# Substitutions in a minibinder against Thermotoga maritima acylphosphatase

The target is acylphosphatase from Thermotoga maritima.

Target sequence: MKALKIRVEGIVQGVGFRYFTRRVAKSLGVKGYVMNMDDGSVFIHAEGDENALRRFLNEVAKGPPAAVVTNVSVEETTPEGYEDFTIKYY

Starting minibinder: MLEDVIASVRDIDQSKPMIEAIVKIARELHEAGFSIEQITFAAMPMMEWRDMVIQQPGKAERHEKNLRESLARVGLSESEIDDVVRQLKAAL

The predicted pose of the binder on its target:
Amino acid sequence: MKALKIRVEGIVQGVGFRYFTRRVAKSLGVKGYVMNMDDGSVFIHAEGDENALRRFLNEVAKGPPAAVVTNVSVEETTPEGYEDFTIKYY
Amino acid sequence: MLEDVIASVRDIDQSKPMIEAIVKIARELHEAGFSIEQITFAAMPMMEWRDMVIQQPGKAERHEKNLRESLARVGLSESEIDDVVRQLKAAL
Repeated sequence: MKALKIRVEGIVQGVGFRYFTRRVAKSLGVKGYVMNMDDGSVFIHAEGDENALRRFLNEVAKGPPAAVVTNVSVEETTPEGYEDFTIKYY
Repeated sequence: MLEDVIASVRDIDQSKPMIEAIVKIARELHEAGFSIEQITFAAMPMMEWRDMVIQQPGKAERHEKNLRESLARVGLSESEIDDVVRQLKAAL
């Protein structure tokens, strides 16, 4: 079990990115949450096995068709024990 | 399968009128010949548009522009986008 803090930059808000992220996470068994940040970026906390997280990152870096992902920053963190993957609004 | 897309839309935490509008639009796009993948990617910006309108009501023009551009990148024509936007606004 590993956990990642992920920051996604680009044209990533208002383009379905959070719903895309939730769909990918659920299909891969990744837990955590995704939220829009005030600076226009998207923040993700993702927990799962290493292989699932690698696949998750690959999909997030592509984004949905309307997104333009210009940068993805990743840091390891401590798993918090999420049992689902949710969209946070605040 | 189209029903998988519809099930995922019904699983979101939104008002029943909005969910039914998005489901109706998804079925219309399927009848018009869009692939399941195209319909899946079209539904995501529709759901996010409603959330953004609620969270940032003073930026309605920006949210509509983002929605229209997102639908265009999925492959909808301008007339199809106009129809989608009209239906979504009616469900607010």

All structures and binding changes here come from a model's prediction of each variant's interface, not from measurement.

## 1. Glu48 to Gln

Changing Glu48 to Gln in helix 3 of the starting design, our first parent, is predicted to be strongly deleterious. The glutamate hydrogen-bonds to the backbone of target Gly14, Gly16 and Phe17 and forms a salt bridge with target Arg18. Backbone NH groups beside an arginine generally welcome an anion, so a neutral amide may fit poorly, though the mutant cannot be placed reliably.

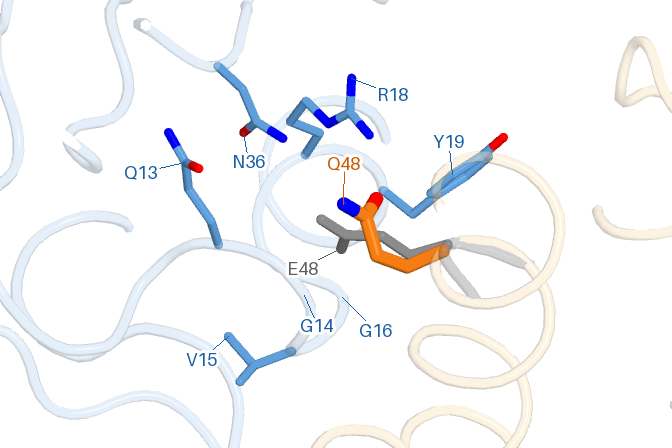
Glu48 to Gln laid onto the parent's pose, with the old side chain gray, the new one orange, and target residues including Gly14, Gly16 and Arg18 blue. Dashes in these pictures mark polar contacts in a single prediction; the text follows the consensus of the predictions, so the two can differ.

## 2. Gln55 to Tyr

The modelled interface deteriorates with Gln55 to Tyr. Further along helix 3, the parent's glutamine rests against target Tyr89. A rigid ring may be harder to accommodate there than a flexible chain, but the mutant's pose is too uncertain to tell.

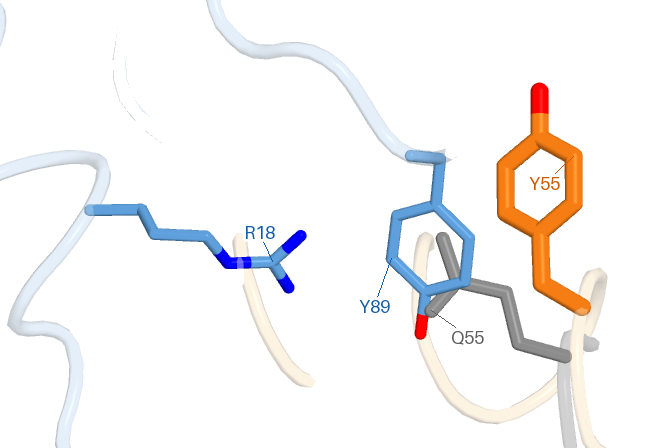
Gln55 to Tyr, with target Arg18 and Tyr89.

## 3. Ser70 to Asn

Ser70 to Asn, in helix 4, is predicted to be highly deleterious. The serine only grazes target Gly14, Val15 and Ala66. No dependable pose emerges for the mutant, but one possibility is that this spot has room for only a small side chain.

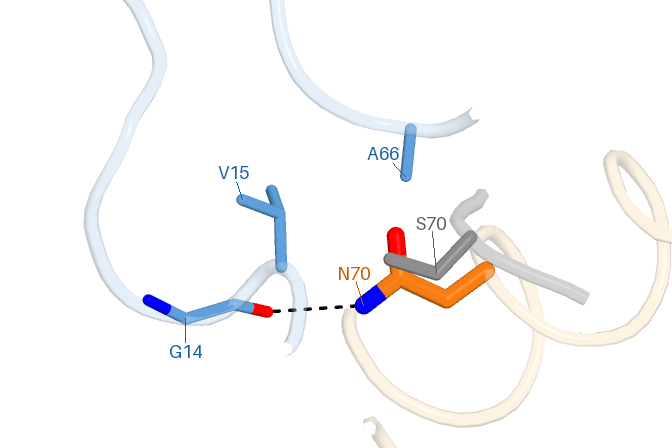
Ser70 to Asn, with target Gly14, Val15 and Ala66.

## 4. Ser70 to Arg

With Ser70 to Arg, the modelled interface deteriorates sharply, and the binder's placement is again unresolved. Asparagine and arginine differ in charge, but both are larger than serine, which suggests that size is the problem so close to the target's loops.

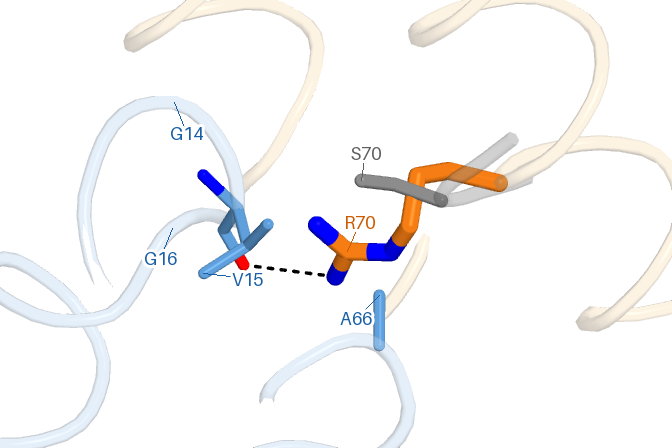
Ser70 to Arg, with target Gly14, Val15, Gly16 and Ala66.

## 5. Arg73 to Lys

Arg73 to Lys, also in helix 4, is predicted to be beneficial. Arginine lies against target Pro65 and Ala66 and hydrogen-bonds to the Pro65 backbone. Lysine keeps the packing but loses the hydrogen bond, so the contacts do not explain the gain. This mutant becomes the parent.

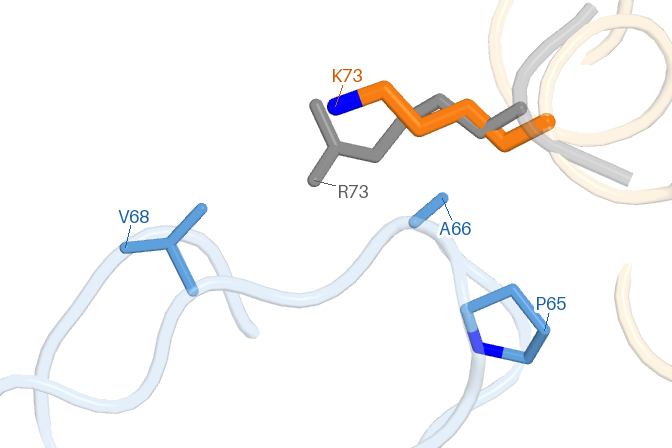
Arg73 to Lys, with target Pro65, Ala66 and Val68.

## 6. Met44 to Glu

The modelled interface improves greatly with Met44 to Glu in helix 3. Methionine sits against target Gly16, Tyr19, Phe20 and Arg23. Glutamate still touches both aromatic residues and forms a salt bridge with Arg23, while binder Gln14 gains a hydrogen bond to target Tyr19.

Glutamate probably suits this mixed patch because its methylene groups can meet the rings while its charged tip reaches the arginine. The substitution is carried forward.

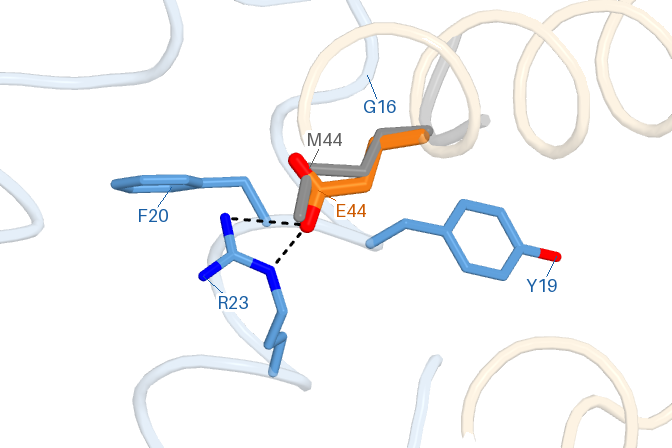
Met44 to Glu, with target Gly16, Tyr19, Phe20 and Arg23.

## 7. Asp51 to Asn

Asp51 to Asn is predicted to be severely deleterious. At this helix 3 position, either side chain contacts and hydrogen-bonds to target Tyr19 and Tyr89. The visible difference lies a turn away, where binder Glu48 loses its hydrogen bond to the backbone of target Gly14. The aspartate may help maintain the local geometry, although the contacts only partly account for so large an effect.

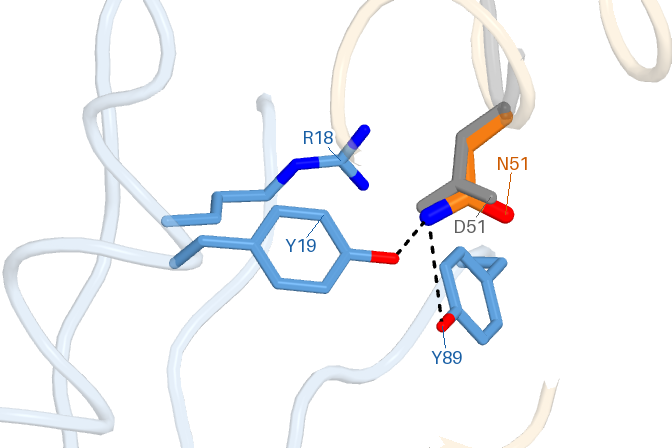
Asp51 to Asn, with target Arg18, Tyr19 and Tyr89.

## 8. Asn66 to Arg

Asn66 to Arg, in helix 4, leaves the modelled interface essentially unchanged. Asparagine only brushes target Gly14, whereas arginine settles against it and hydrogen-bonds to the backbone of target Gln13. The cost of ordering a long, flexible side chain may offset those contacts. The parent keeps Asn66.

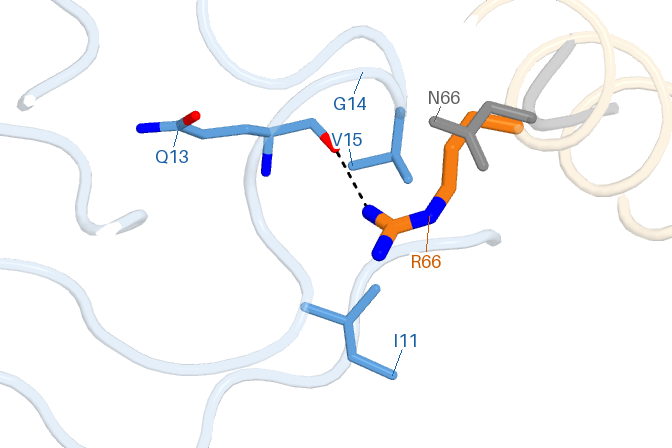
Asn66 to Arg, with target Ile11, Gln13, Gly14 and Val15.

## 9. Glu48 to Asp

Shortening Glu48 to Asp is predicted to be beneficial. In this parent, glutamate hydrogen-bonds to the backbone of target Gly14, Gly16, Phe17 and Arg18. Aspartate instead engages the consecutive backbone groups of Gly14, Val15 and Gly16, retaining the Arg18 salt bridge and the packing against target Tyr19. The shorter chain seems to seat the same charge more comfortably in the loop. Asp48 joins the parent.

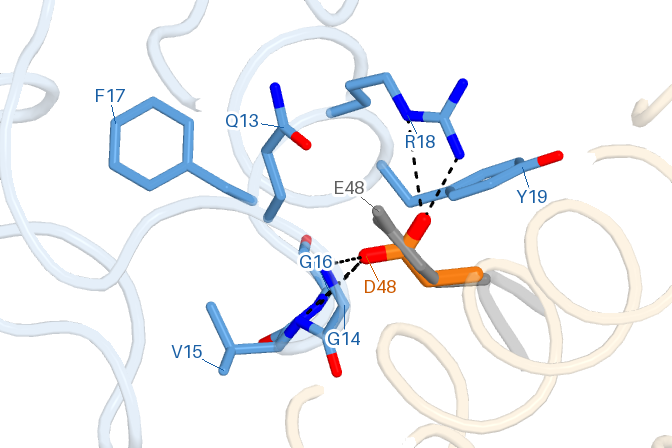
Glu48 to Asp, with the target stretch from Gln13 to Tyr19.

## 10. Asn66 to Arg alongside Asp48

On the updated parent, Asn66 to Arg is predicted to be neutral. Faint contacts with target Gln13 and Gly14 give way to a hydrogen bond to the Gln13 backbone and packing against target Gly14 and Val15. Added contacts again bring no clear predicted advantage, and the substitution is left out.

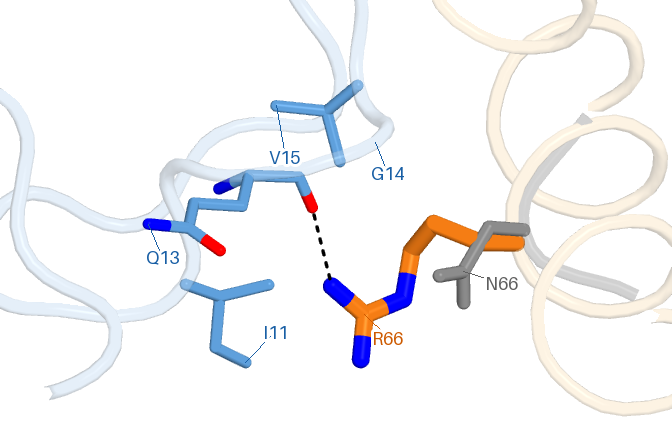
Asn66 to Arg in the Asp48 parent, with target Ile11, Gln13, Gly14 and Val15.

## 11. Asp11 to Tyr

With Asp11 to Tyr in helix 1, the modelled interface deteriorates. Aspartate forms a salt bridge with target Arg22. Tyrosine leans on that arginine and hydrogen-bonds to target Asp84, but these contacts apparently do not make up for the lost charge pair.

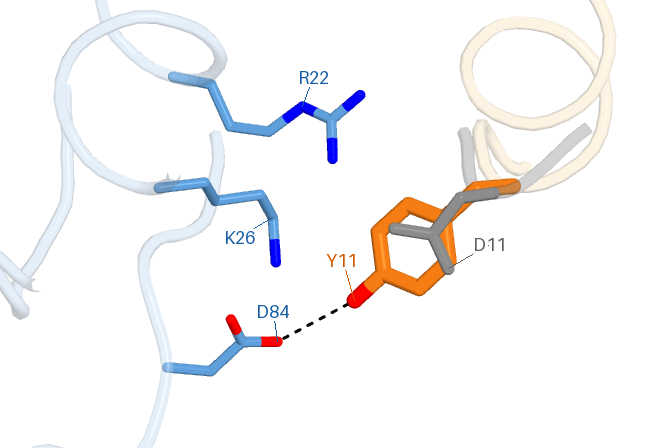
Asp11 to Tyr, with target Arg22, Lys26 and Asp84.

## 12. Ser8 to Glu

Ser8 to Glu, also in helix 1, is predicted to be neutral. Serine scarcely reaches target Arg22, while glutamate forms salt bridges with both Arg22 and target Lys26. Meanwhile, binder Ile12 loses its packing against Arg22. The changes may cancel, and exposed salt bridges often contribute little in any case. Ser8 stays.

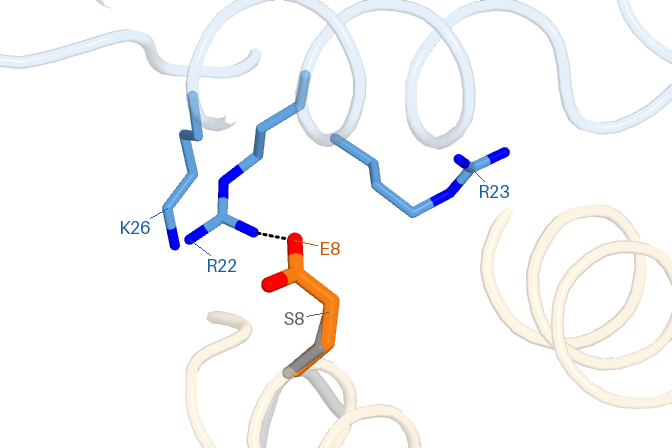
Ser8 to Glu, with target Arg22, Arg23 and Lys26.

## 13. Glu44 to Val

The modelled interface deteriorates markedly with Glu44 to Val. The parent's glutamate lies against target Tyr19 and Phe20 and pairs with target Arg23. Valine is uncharged, shorter than either glutamate or methionine, and less suited to a helix. Any of these could matter, but the mutant has no trustworthy pose to distinguish among them.

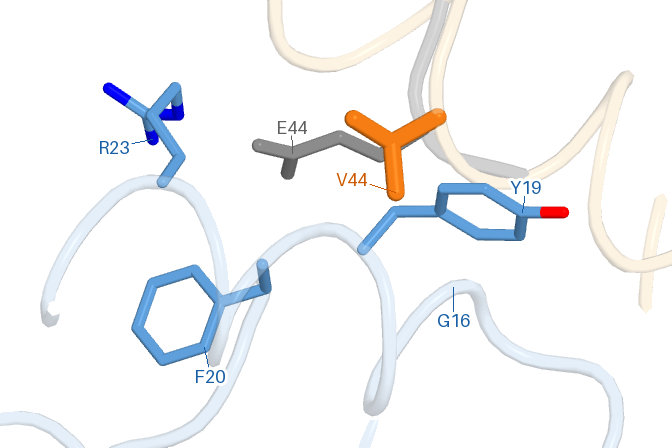
Glu44 to Val, with target Gly16, Tyr19, Phe20 and Arg23.

## 14. Met47 to Arg

Met47 to Arg, in helix 3, is predicted to be strongly deleterious. Both side chains rest on target Tyr19, but arginine brings a positive charge close to target Arg22. Since the packing survives, repulsion is the likely cause.

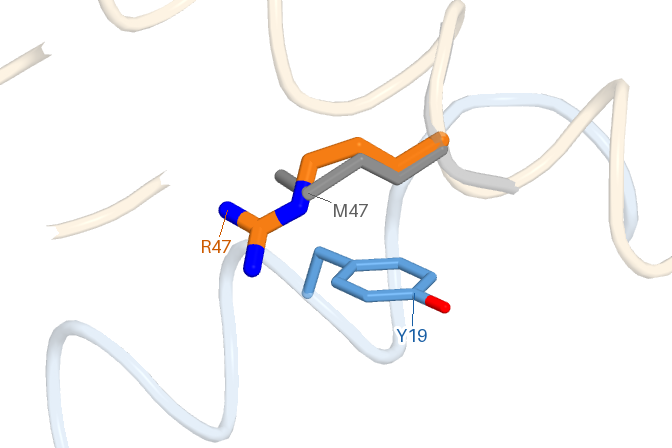
Met47 to Arg, with target Tyr19.

## 15. Pro45 to Ile

Changing Pro45 to Ile improves the modelled interface. Proline sits against target Gly16, whereas isoleucine only skims target Val15, Gly16 and Ala66, and binder Lys73 loses its packing against target Pro65. These lighter contacts do not explain the gain. It may arise within the binder, since proline lacks the backbone NH that would support regular hydrogen bonding in helix 3. The mutant becomes the parent.

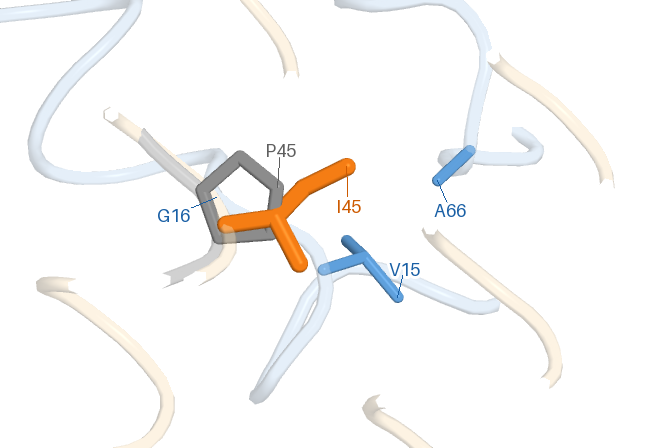
Pro45 to Ile, with target Val15, Gly16 and Ala66.

## 16. Gln55 to Arg

Gln55 to Arg makes little difference to the modelled interface. Arginine lies against target Tyr89, as glutamine does. Together with the tyrosine mutant, this suggests that the position tolerates flexible polar chains better than a bulky ring. The parent retains Gln55.

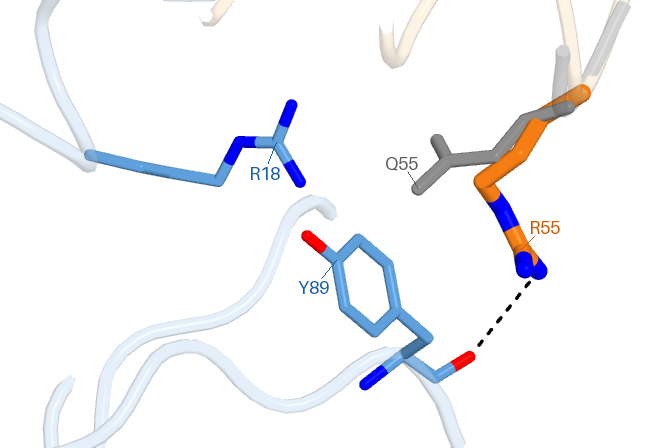
Gln55 to Arg, with target Arg18 and Tyr89.

## 17. Ser8 to Glu alongside Ile45

In the current parent, Ser8 to Glu is predicted to be neutral. Serine has no consistent contact with the target, and glutamate only just reaches target Arg22 and Arg23. Binder Asp11 gains a salt bridge with target Lys26, without evident benefit. Position 8 appears peripheral, and the substitution is not kept.

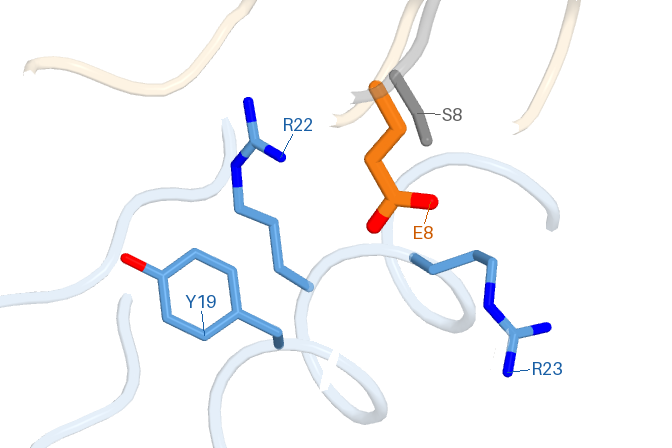
Ser8 to Glu in the Ile45 parent, with target Tyr19, Arg22 and Arg23.

## 18. Asp48 to Ala

Asp48 to Ala is predicted to be deleterious. Alanine still touches target Gly14 and Tyr19, but gives up the hydrogen bonds to the loop backbone and the salt bridge with target Arg18. Binder Asp51 also loses its hydrogen bond to target Tyr89. Like the glutamine mutant, this points to the carboxylate as the valuable feature, and Asp48 stays.

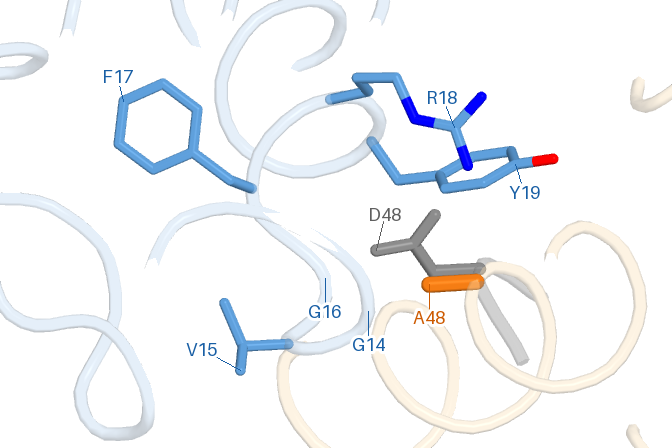
Asp48 to Ala, with the target stretch from Gly14 to Tyr19.

## What this target wants from a binder

The best design is mutant 15, which combines Met44 to Glu, Pro45 to Ile, Glu48 to Asp and Arg73 to Lys. Its interface is modelled with confidence and is predicted to be far better than that of the starting design.

Final sequence: MLEDVIASVRDIDQSKPMIEAIVKIARELHEAGFSIEQITFAAEIMMDWRDMVIQQPGKAERHEKNLRESLAKVGLSESEIDDVVRQLKAAL

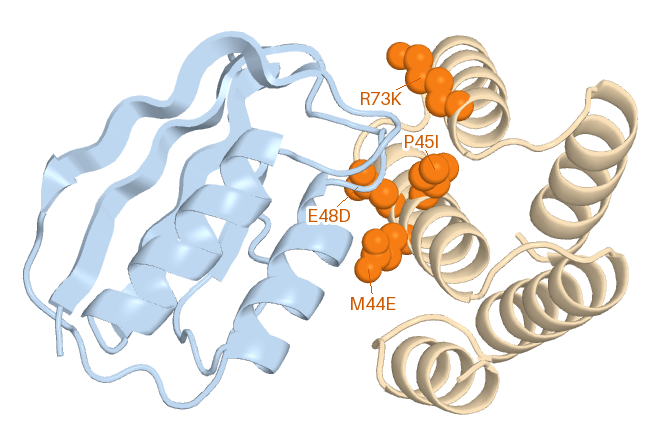
The whole final complex, with the target pale blue, the binder pale orange and the side chains that differ from the start shown as orange spheres.

The predictions favor an interface built on three acidic residues in binder helix 3. Position 48 needs a carboxylate, preferably aspartate, for the target's Gly14 to Gly16 loop and Arg18. Glutamate at 44 meets target Tyr19 and Phe20 while pairing with Arg23, and aspartate at 51 links target Tyr19 and Tyr89.

Around them, binder Phe41 covers target Phe20, Pro64 and Pro65, and binder Ile12 and Met47 lie against target Tyr19. The predictions also favor aspartate at binder position 11 opposite target Arg22, isoleucine over proline at 45, lysine over arginine at 73, and a flexible polar chain at 55.

They argue against neutralizing these acids, putting a positive charge at 47, adding a ring at 55 or enlarging binder Ser70. Extra contacts from binder positions 8 and 66 bring no clear predicted gain.